The target is the large ribosomal subunit protein uL23 from the PVC group of bacteria, or possibly one domain of it. The starting design is a helical minibinder of 86 residues.

Target sequence: MKNSADIIKKVLLSEKGMILSEEQNKYMFSVAMDANKVEIKRAVEELFNVRVMAVNTMRRKGKKKRLRTARYGMTAASKRAVVTLHADDSINLI

Starting design: SEEEEMRRFVEEVIRKMRKVREEAEEVVEKREGSASRKKLKKILKRLRQIYNFLLINKDYVPEDKKEELEDLKEFIEELEEVIENQ

Structure prediction before any mutation:
């Protein structure tokens, strides 16, 4: 059984992102590659005690940018989710 | 850089955590009945959000402040008991 910490890998917030998130009531997360929308919704609701109205996921492929170095990681693929909260709910950290 | 911005943001959240803990202690000391309980519930929700944010982003928490994260967990549990007993 996956717990919420295995599903949500990062909360992608910075000071700049926090302002935008509050205006749109949307928060971005880095999530497990195999997480589906139902699992993400449940995890966010449990971790932050908020009501989730929508989940949109994006799978990001690693970019094939060729720099002349070995630090080129082709499998930097990641999955992100943009979670929309109920209008009366927020994640308030500062 | 994004990593540096995240580390700086995490430090700001930790500073906010400390202020919110102080606010909770002040409300408990005043002991003004239902008004205090309502305010403590709001504070508790905020502390839980902060705790889970810091736990998820633990890689950005300075090593010397990770014990403070465990202290926050204990503080939240104590605050829950205060609210429950009122």
């Amino acid at each position: 059984m996956k717990n919420s910490a295995d599903i949500i890998k990062k909360v992608l917030l910075s000071e700049k992102g926090m302002i935008l998130s509050e205006e749109q009531n949307k928060y971005m997360f880095s999530v497990a590659m195999d997480a589906n929308k139902v699992e993400i919704k449940r995890a966010v609701e449990e971790l932050f005690n908020v009501r989730v109205m929508a989940v949109n996921t994006m799978r990001r492929k690693g970019k094939k940018k060729r720099l002349r170095t070995a630090r080129y990681g082709m499998t930097a693929a990641s999955k992100r989710a943009v979670v929309t909260l109920h209008a009366d709910d927020s994640i308030n950290l500062i | 850089s994004e990593e540096e911005e995240m580390r700086r943001f995490v430090e700001e959240v930790i500073r906010k955590m400390r202020k919110v803990r102080e606010e909770a202690e002040e409300v408990v000391e005043k002991r003004e009945g239902s008004a205090s309980r309502k305010k403590l519930k709001k504070i508790l929700k905020r502390l839980r959000q902060i705790y889970n944010f810091l736990l998820i982003n633990k890689d950005y928490v300075p090593e010397d402040k990770k014990e403070e994260l465990e202290d926050l967990k204990e503080f939240i549990e104590e605050l829950e008991e205060v609210i429950e007993n009122q």

The site spans the target's I8 to M18, a helix end and loop from L47 to V50, and the tail from D89 to I94. Binder helices 1 and 2 face it. Every structure here is modelled, and every reported effect comes from a calculated assessment of the interface rather than a measurement. Each candidate is made from the best design so far, called the working design, and compared with it.

## Candidate 1

What happens with E5R in helix 1 and R46Q and N52Q in helix 2?

Result: Predicted affinity rises, and this becomes the working design. Binder R5 donates a hydrogen bond to the backbone of target S14, a residue the glutamate only grazed. Q46 stays against target N92 but loses the arginine's bond to the I94 backbone. The longer Q52 trades a backbone bond with target L47 for packing against both L47 and F48. No single mutation can be credited.

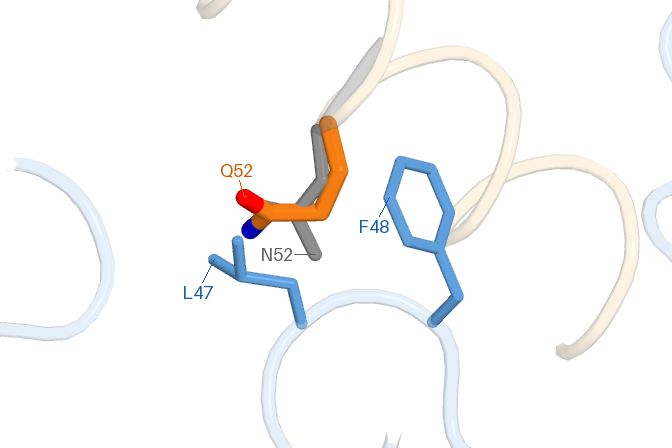
N52Q beside target L47 and F48, with the old side chain gray, the new one orange and target residues blue. Here and below, any dashes link polar atoms that lie close in one sampled model; the description keeps to bonds found in a majority of the models.

## Candidate 2

How does K16N in helix 1 fare on its own?

Result: The calculation favors it, so it is carried forward. Like the lysine, binder N16 rests against target I94, but it adds a hydrogen bond to the L93 backbone. A short amide seems well placed to secure the target's tail.

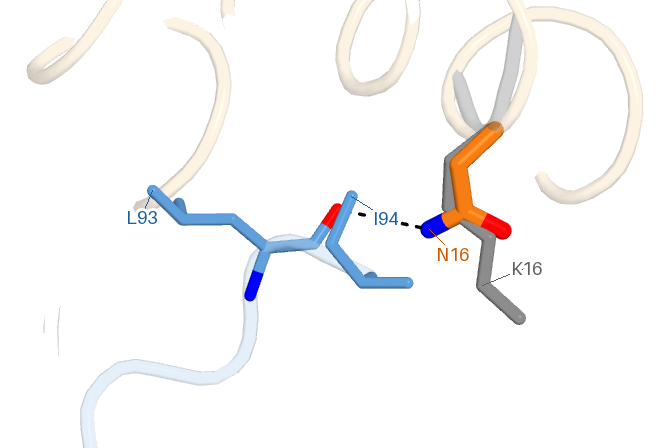
K16N with target L93 and I94.

## Candidate 3

What do E2D, F9I and F53I do together?

Result: Predicted affinity falls sharply. Binder F9 spans target L13, M18, L93 and I94, whereas isoleucine reaches just L13 and S14. I53 keeps target L93 but exchanges V11 for F48, and D2 loses a marginal contact with target R80. Smaller, branched side chains probably cover this hydrophobic surface less well than the two rings.

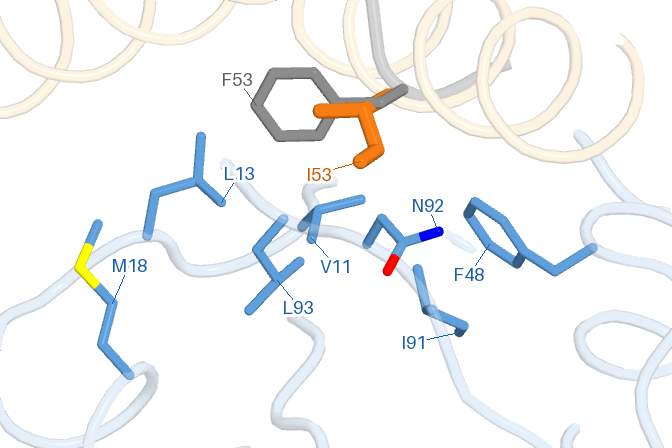
F53I among target V11, L13, M18, F48, I91, N92 and L93.

## Candidate 4

How does helix 2 respond to K45L, I56M and N57M?

Result: Predicted affinity is about unchanged, and the working design stays. Binder L45 settles against target N49, M56 swaps target V11 for K9, and binder V13 picks up target I94. M57 touches target K10 but cannot make the asparagine's hydrogen bond to the V11 backbone. Binder Y60 also loses its bond to K10. Added packing may offset the lost bonds.

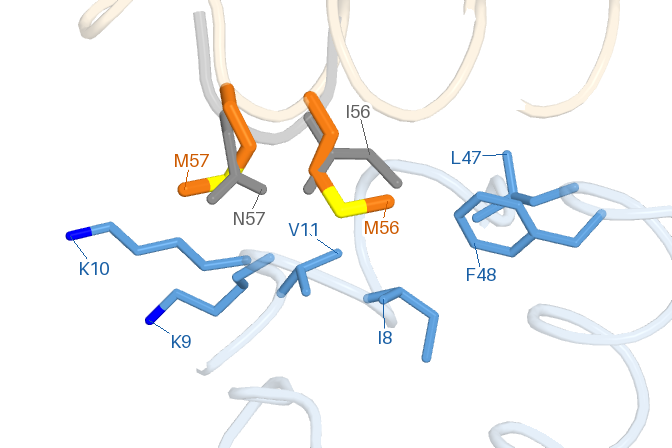
I56M and N57M with target I8 to V11, L47 and F48.

## Candidate 5

What follows from F53M, I56P and N57F, all in helix 2?

Result: The candidate ranks far lower, and its position on the target is uncertain. The original residues all engage target V11, with binder F53 also reaching L93 and I56 reaching I8, K10 and F48. Proline lacks the backbone NH a helix needs, making it a plausible cause, though it is not tested alone.

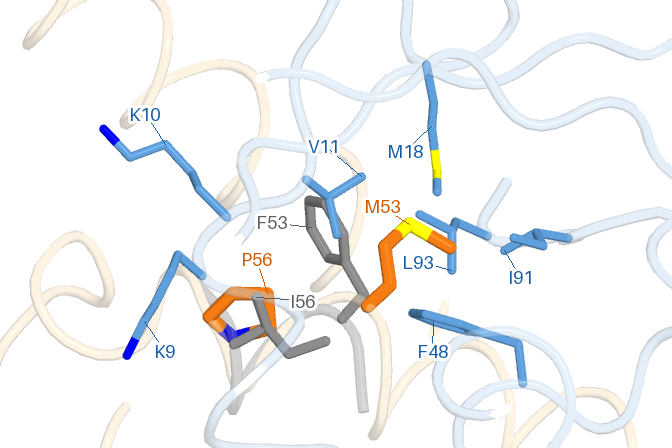
I56P and F53M, laid onto the earlier pose, with target K9 to V11, M18, F48, I91 and L93.

## Candidate 6

What is the effect of S34E in helix 2?

Result: The calculation is essentially indifferent, and the mutation is not kept. Neither side chain makes lasting contact with the target, so the added charge probably just faces solvent.

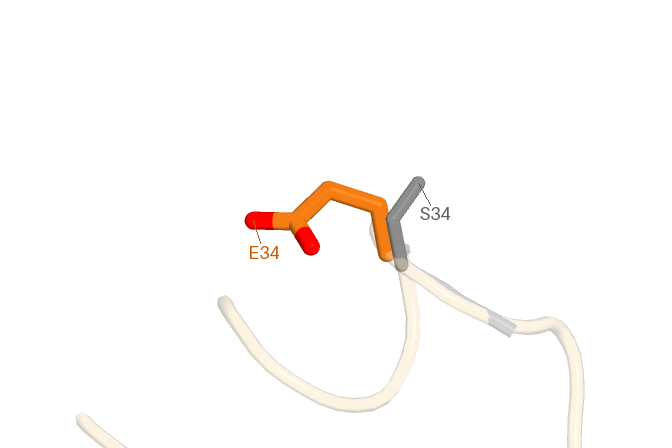
S34E, with no target residue close enough to draw.

## Candidate 7

Where do N16H, Q46D and F53M leave the design?

Result: Predicted affinity decreases greatly. Binder H16 lies against target L93 and I94 without the asparagine's backbone bond. D46 still bonds to target N92, but loses the backbone bond and packing that Q46 has in the working design. M53 keeps target V11 and L93, although a flexible chain may fill that space less well than a ring. Any of these could contribute.

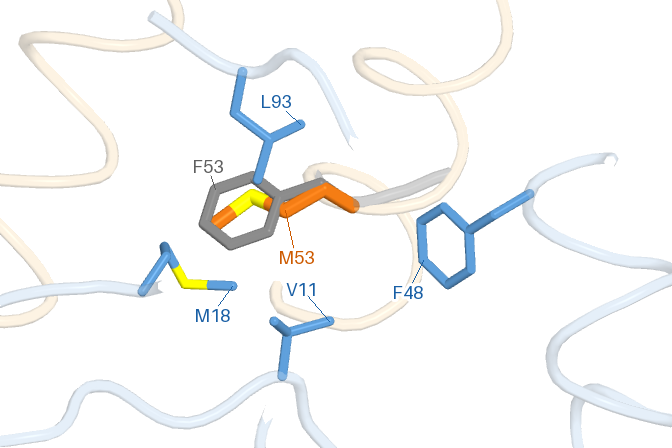
F53M with target V11, M18, F48 and L93.

## Candidate 8

How do F9K, E11L and Q52N compare?

Result: The combination is strongly disfavored by the calculation. Binder K9 holds only target L13, giving up M18, L93 and I94 and bringing charge to a hydrophobic patch. N52 regains its bond to the target L47 backbone but leaves F48, while binder position 11 stays off the interface. New contacts from binder K45 to target N49 and binder F53 to target L13 do not compensate.

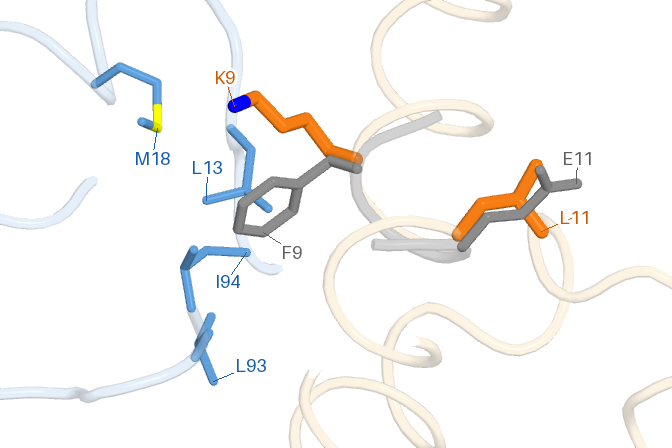
F9K and E11L with target L13, M18, L93 and I94.

## Candidate 9

What comes of E12L and E25K in helix 1, with N57Q in helix 2?

Result: Predicted affinity increases, and all three mutations enter the working design. Binder Q57 preserves the hydrogen bond to the target V11 backbone and also packs against that residue. L12 has less contact with target I94 than the glutamate did, but removes a negative charge that lay near target E15 in the starting design. K25 makes no lasting contact, and binder Y60 loses its bond to target K10. Extra packing and reduced repulsion are both possible explanations.

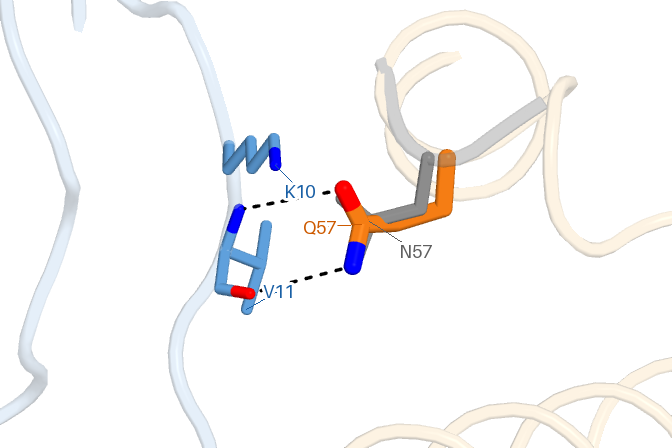
N57Q with target K10 and V11.

## Candidate 10

What happens when M6I and V13A accompany Q49L?

Result: This candidate is far inferior by the score, and the binder sits differently. Binder Q49 bonds to the backbones of target F48, S90 and N92, which a leucine side chain cannot do. L49 instead meets target A5, A43, E46 and L47. Binder A13 moves from target L93 to F48, and I6 touches V11 as well as L13. Losing the glutamine's anchoring bonds may explain the shift.

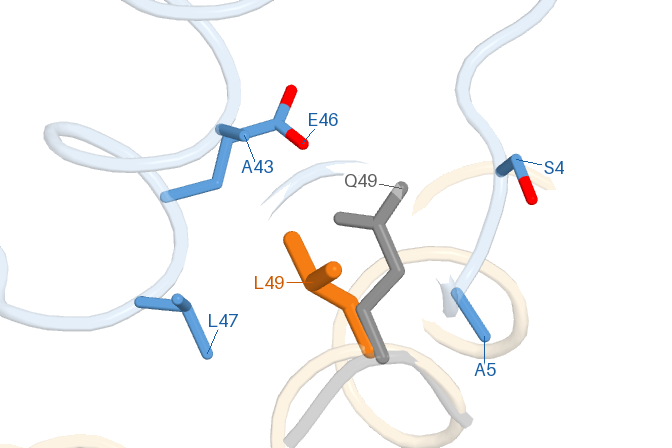
Q49L, with the old binder laid onto the new pose, near target S4, A5, A43, E46 and L47.

## Candidate 11

What does R5M do by itself?

Result: It ranks about level with the working design, which is retained. By now binder R5 only brushes target L13, S14 and E15, and methionine packs against L13. A positive charge appears unnecessary at this edge of the interface.

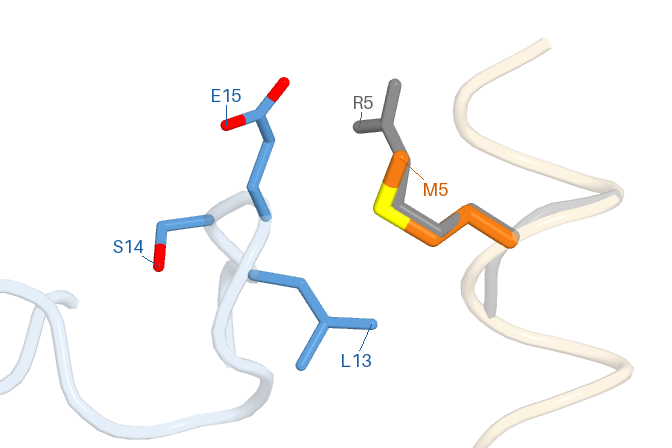
R5M with target L13, S14 and E15.

## Candidate 12

How does the design take R5E, Q49L and I50L?

Result: Predicted affinity drops steeply, with no dependable placement of the binder. Leucine again removes binder Q49's capacity for backbone bonds. I50L reshapes a side chain that rests on target L93, and R5E puts an acid near target E15. The shared Q49L suggests a common cause with candidate 10, without isolating it.

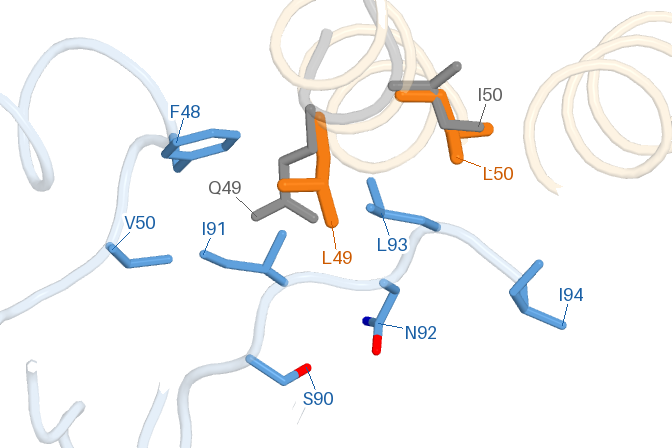
Q49L and I50L, laid onto the earlier pose, with target F48, V50 and S90 to I94.

## Candidate 13

What is the outcome of R5L, I50D and F53T?

Result: The candidate ranks much lower, and the model cannot place it reliably. Binder I50 and F53 both cover target L93, and F53 also covers V11. A charged aspartate and a small polar threonine probably suit that surface poorly. R5L seems a less likely cause, since methionine is tolerated there.

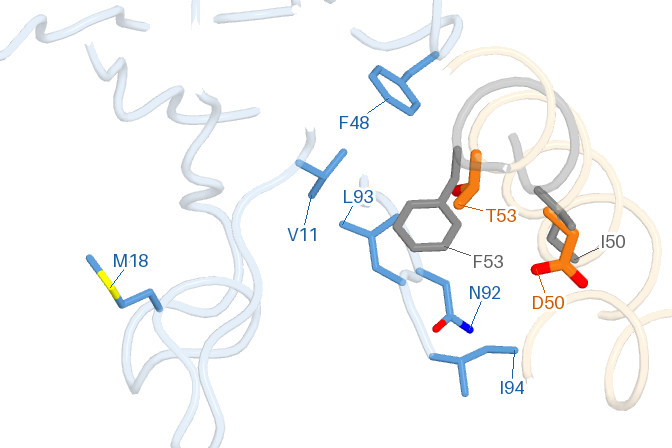
F53T and I50D with target V11, M18, F48 and N92 to I94.

## Candidate 14

How do R5E, F9L and N16E in helix 1 fare?

Result: Predicted affinity falls. Binder L9 retains only target L13 from the ring's broad patch. E16 stays against target I94 but loses the bond to the L93 backbone, and E5 just skims target S14. Binder M6 also leaves L13. Helix 1 appears to loosen its hold on both the loop and the tail.

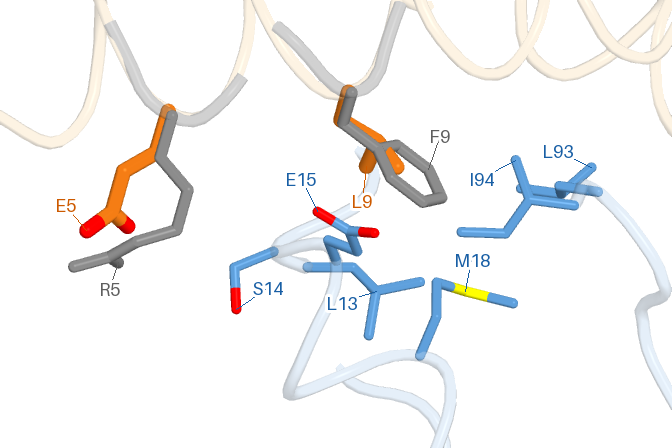
F9L and R5E with target L13 to E15, M18, L93 and I94.

## Candidate 15

What results from L12V, V13L and I56D?

Result: The calculation heavily disfavors this candidate and leaves its binding position unresolved. Aspartate replaces binder I56, which lies against target K10, V11 and F48, and burying a charge there could be costly despite the nearby lysine. V13L also enlarges a side chain next to target L93, while L12V alters only a faint contact with target I94.

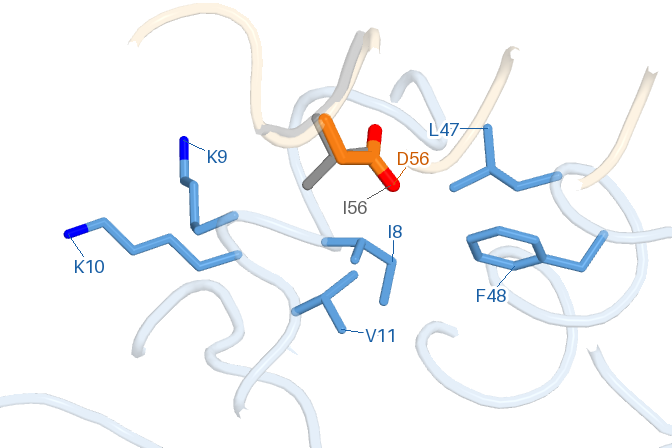
I56D, laid onto the earlier pose, with target I8 to V11, L47 and F48.

## Candidate 16

What do R5Q, M6F and Q52Y bring?

Result: Predicted affinity decreases markedly. Binder F6 adds target K10 to its L13 contact, Q5 loses touch with the target, and Y52 keeps target L47 but not F48. Binder I56 also loses F48, and Q57 shifts to target K10, giving up its bond and packing with V11. The two bulky rings may disturb the fit of helix 2.

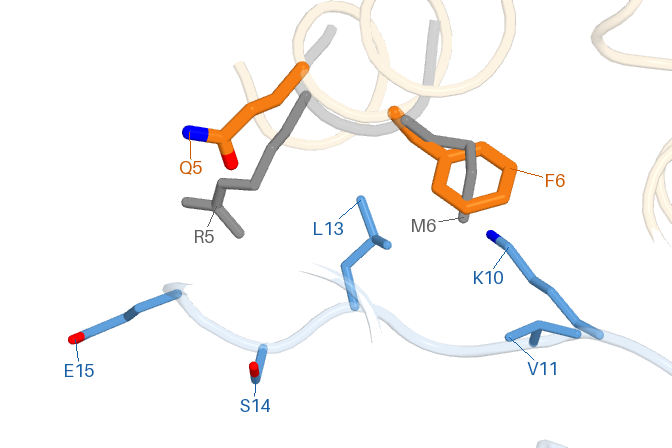
M6F and R5Q with target K10, V11 and L13 to E15.

## What the target wants

The best design overall is candidate 9, which carries E5R, E12L, K16N, E25K, R46Q, N52Q and N57Q. It ranks far higher than the starting design, with a confidently predicted interface.

Final design: SEEERMRRFVELVIRNMRKVREEAKEVVEKREGSASRKKLKKILKQLRQIYQFLLIQKDYVPEDKKEELEDLKEFIEELEEVIENQ

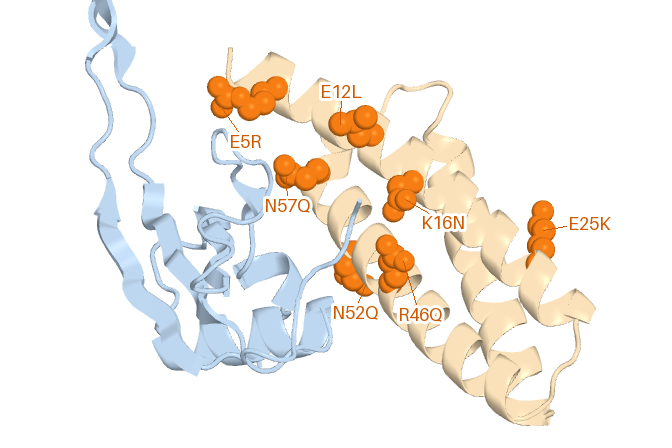
The final complex, with the target pale blue, the binder pale orange and side chains that differ from the start as orange spheres.

The predictions favor a hydrophobic center. Binder F9 covers target L13, M18, L93 and I94, and binder F53 covers V11 and L93. Binder M6, V13, I50 and I56 complete the layer.

Around it, they favor neutral amides that bond to the target's backbone: binder N16 to L93, Q46 to N92, Q49 to F48, S90 and N92, and Q57 to V11. Binder K45 adds a bond to the target N49 backbone, and Q52 packs against target L47 and F48. Among these, only N16 has its predicted benefit isolated. Binder positions 5 and 34 tolerate the single changes tried.

The calculations disfavor combinations that replace either phenylalanine, put charge at binder positions 9, 50 or 56, remove the amide at 49, introduce proline into helix 2, or add rings at both 6 and 52.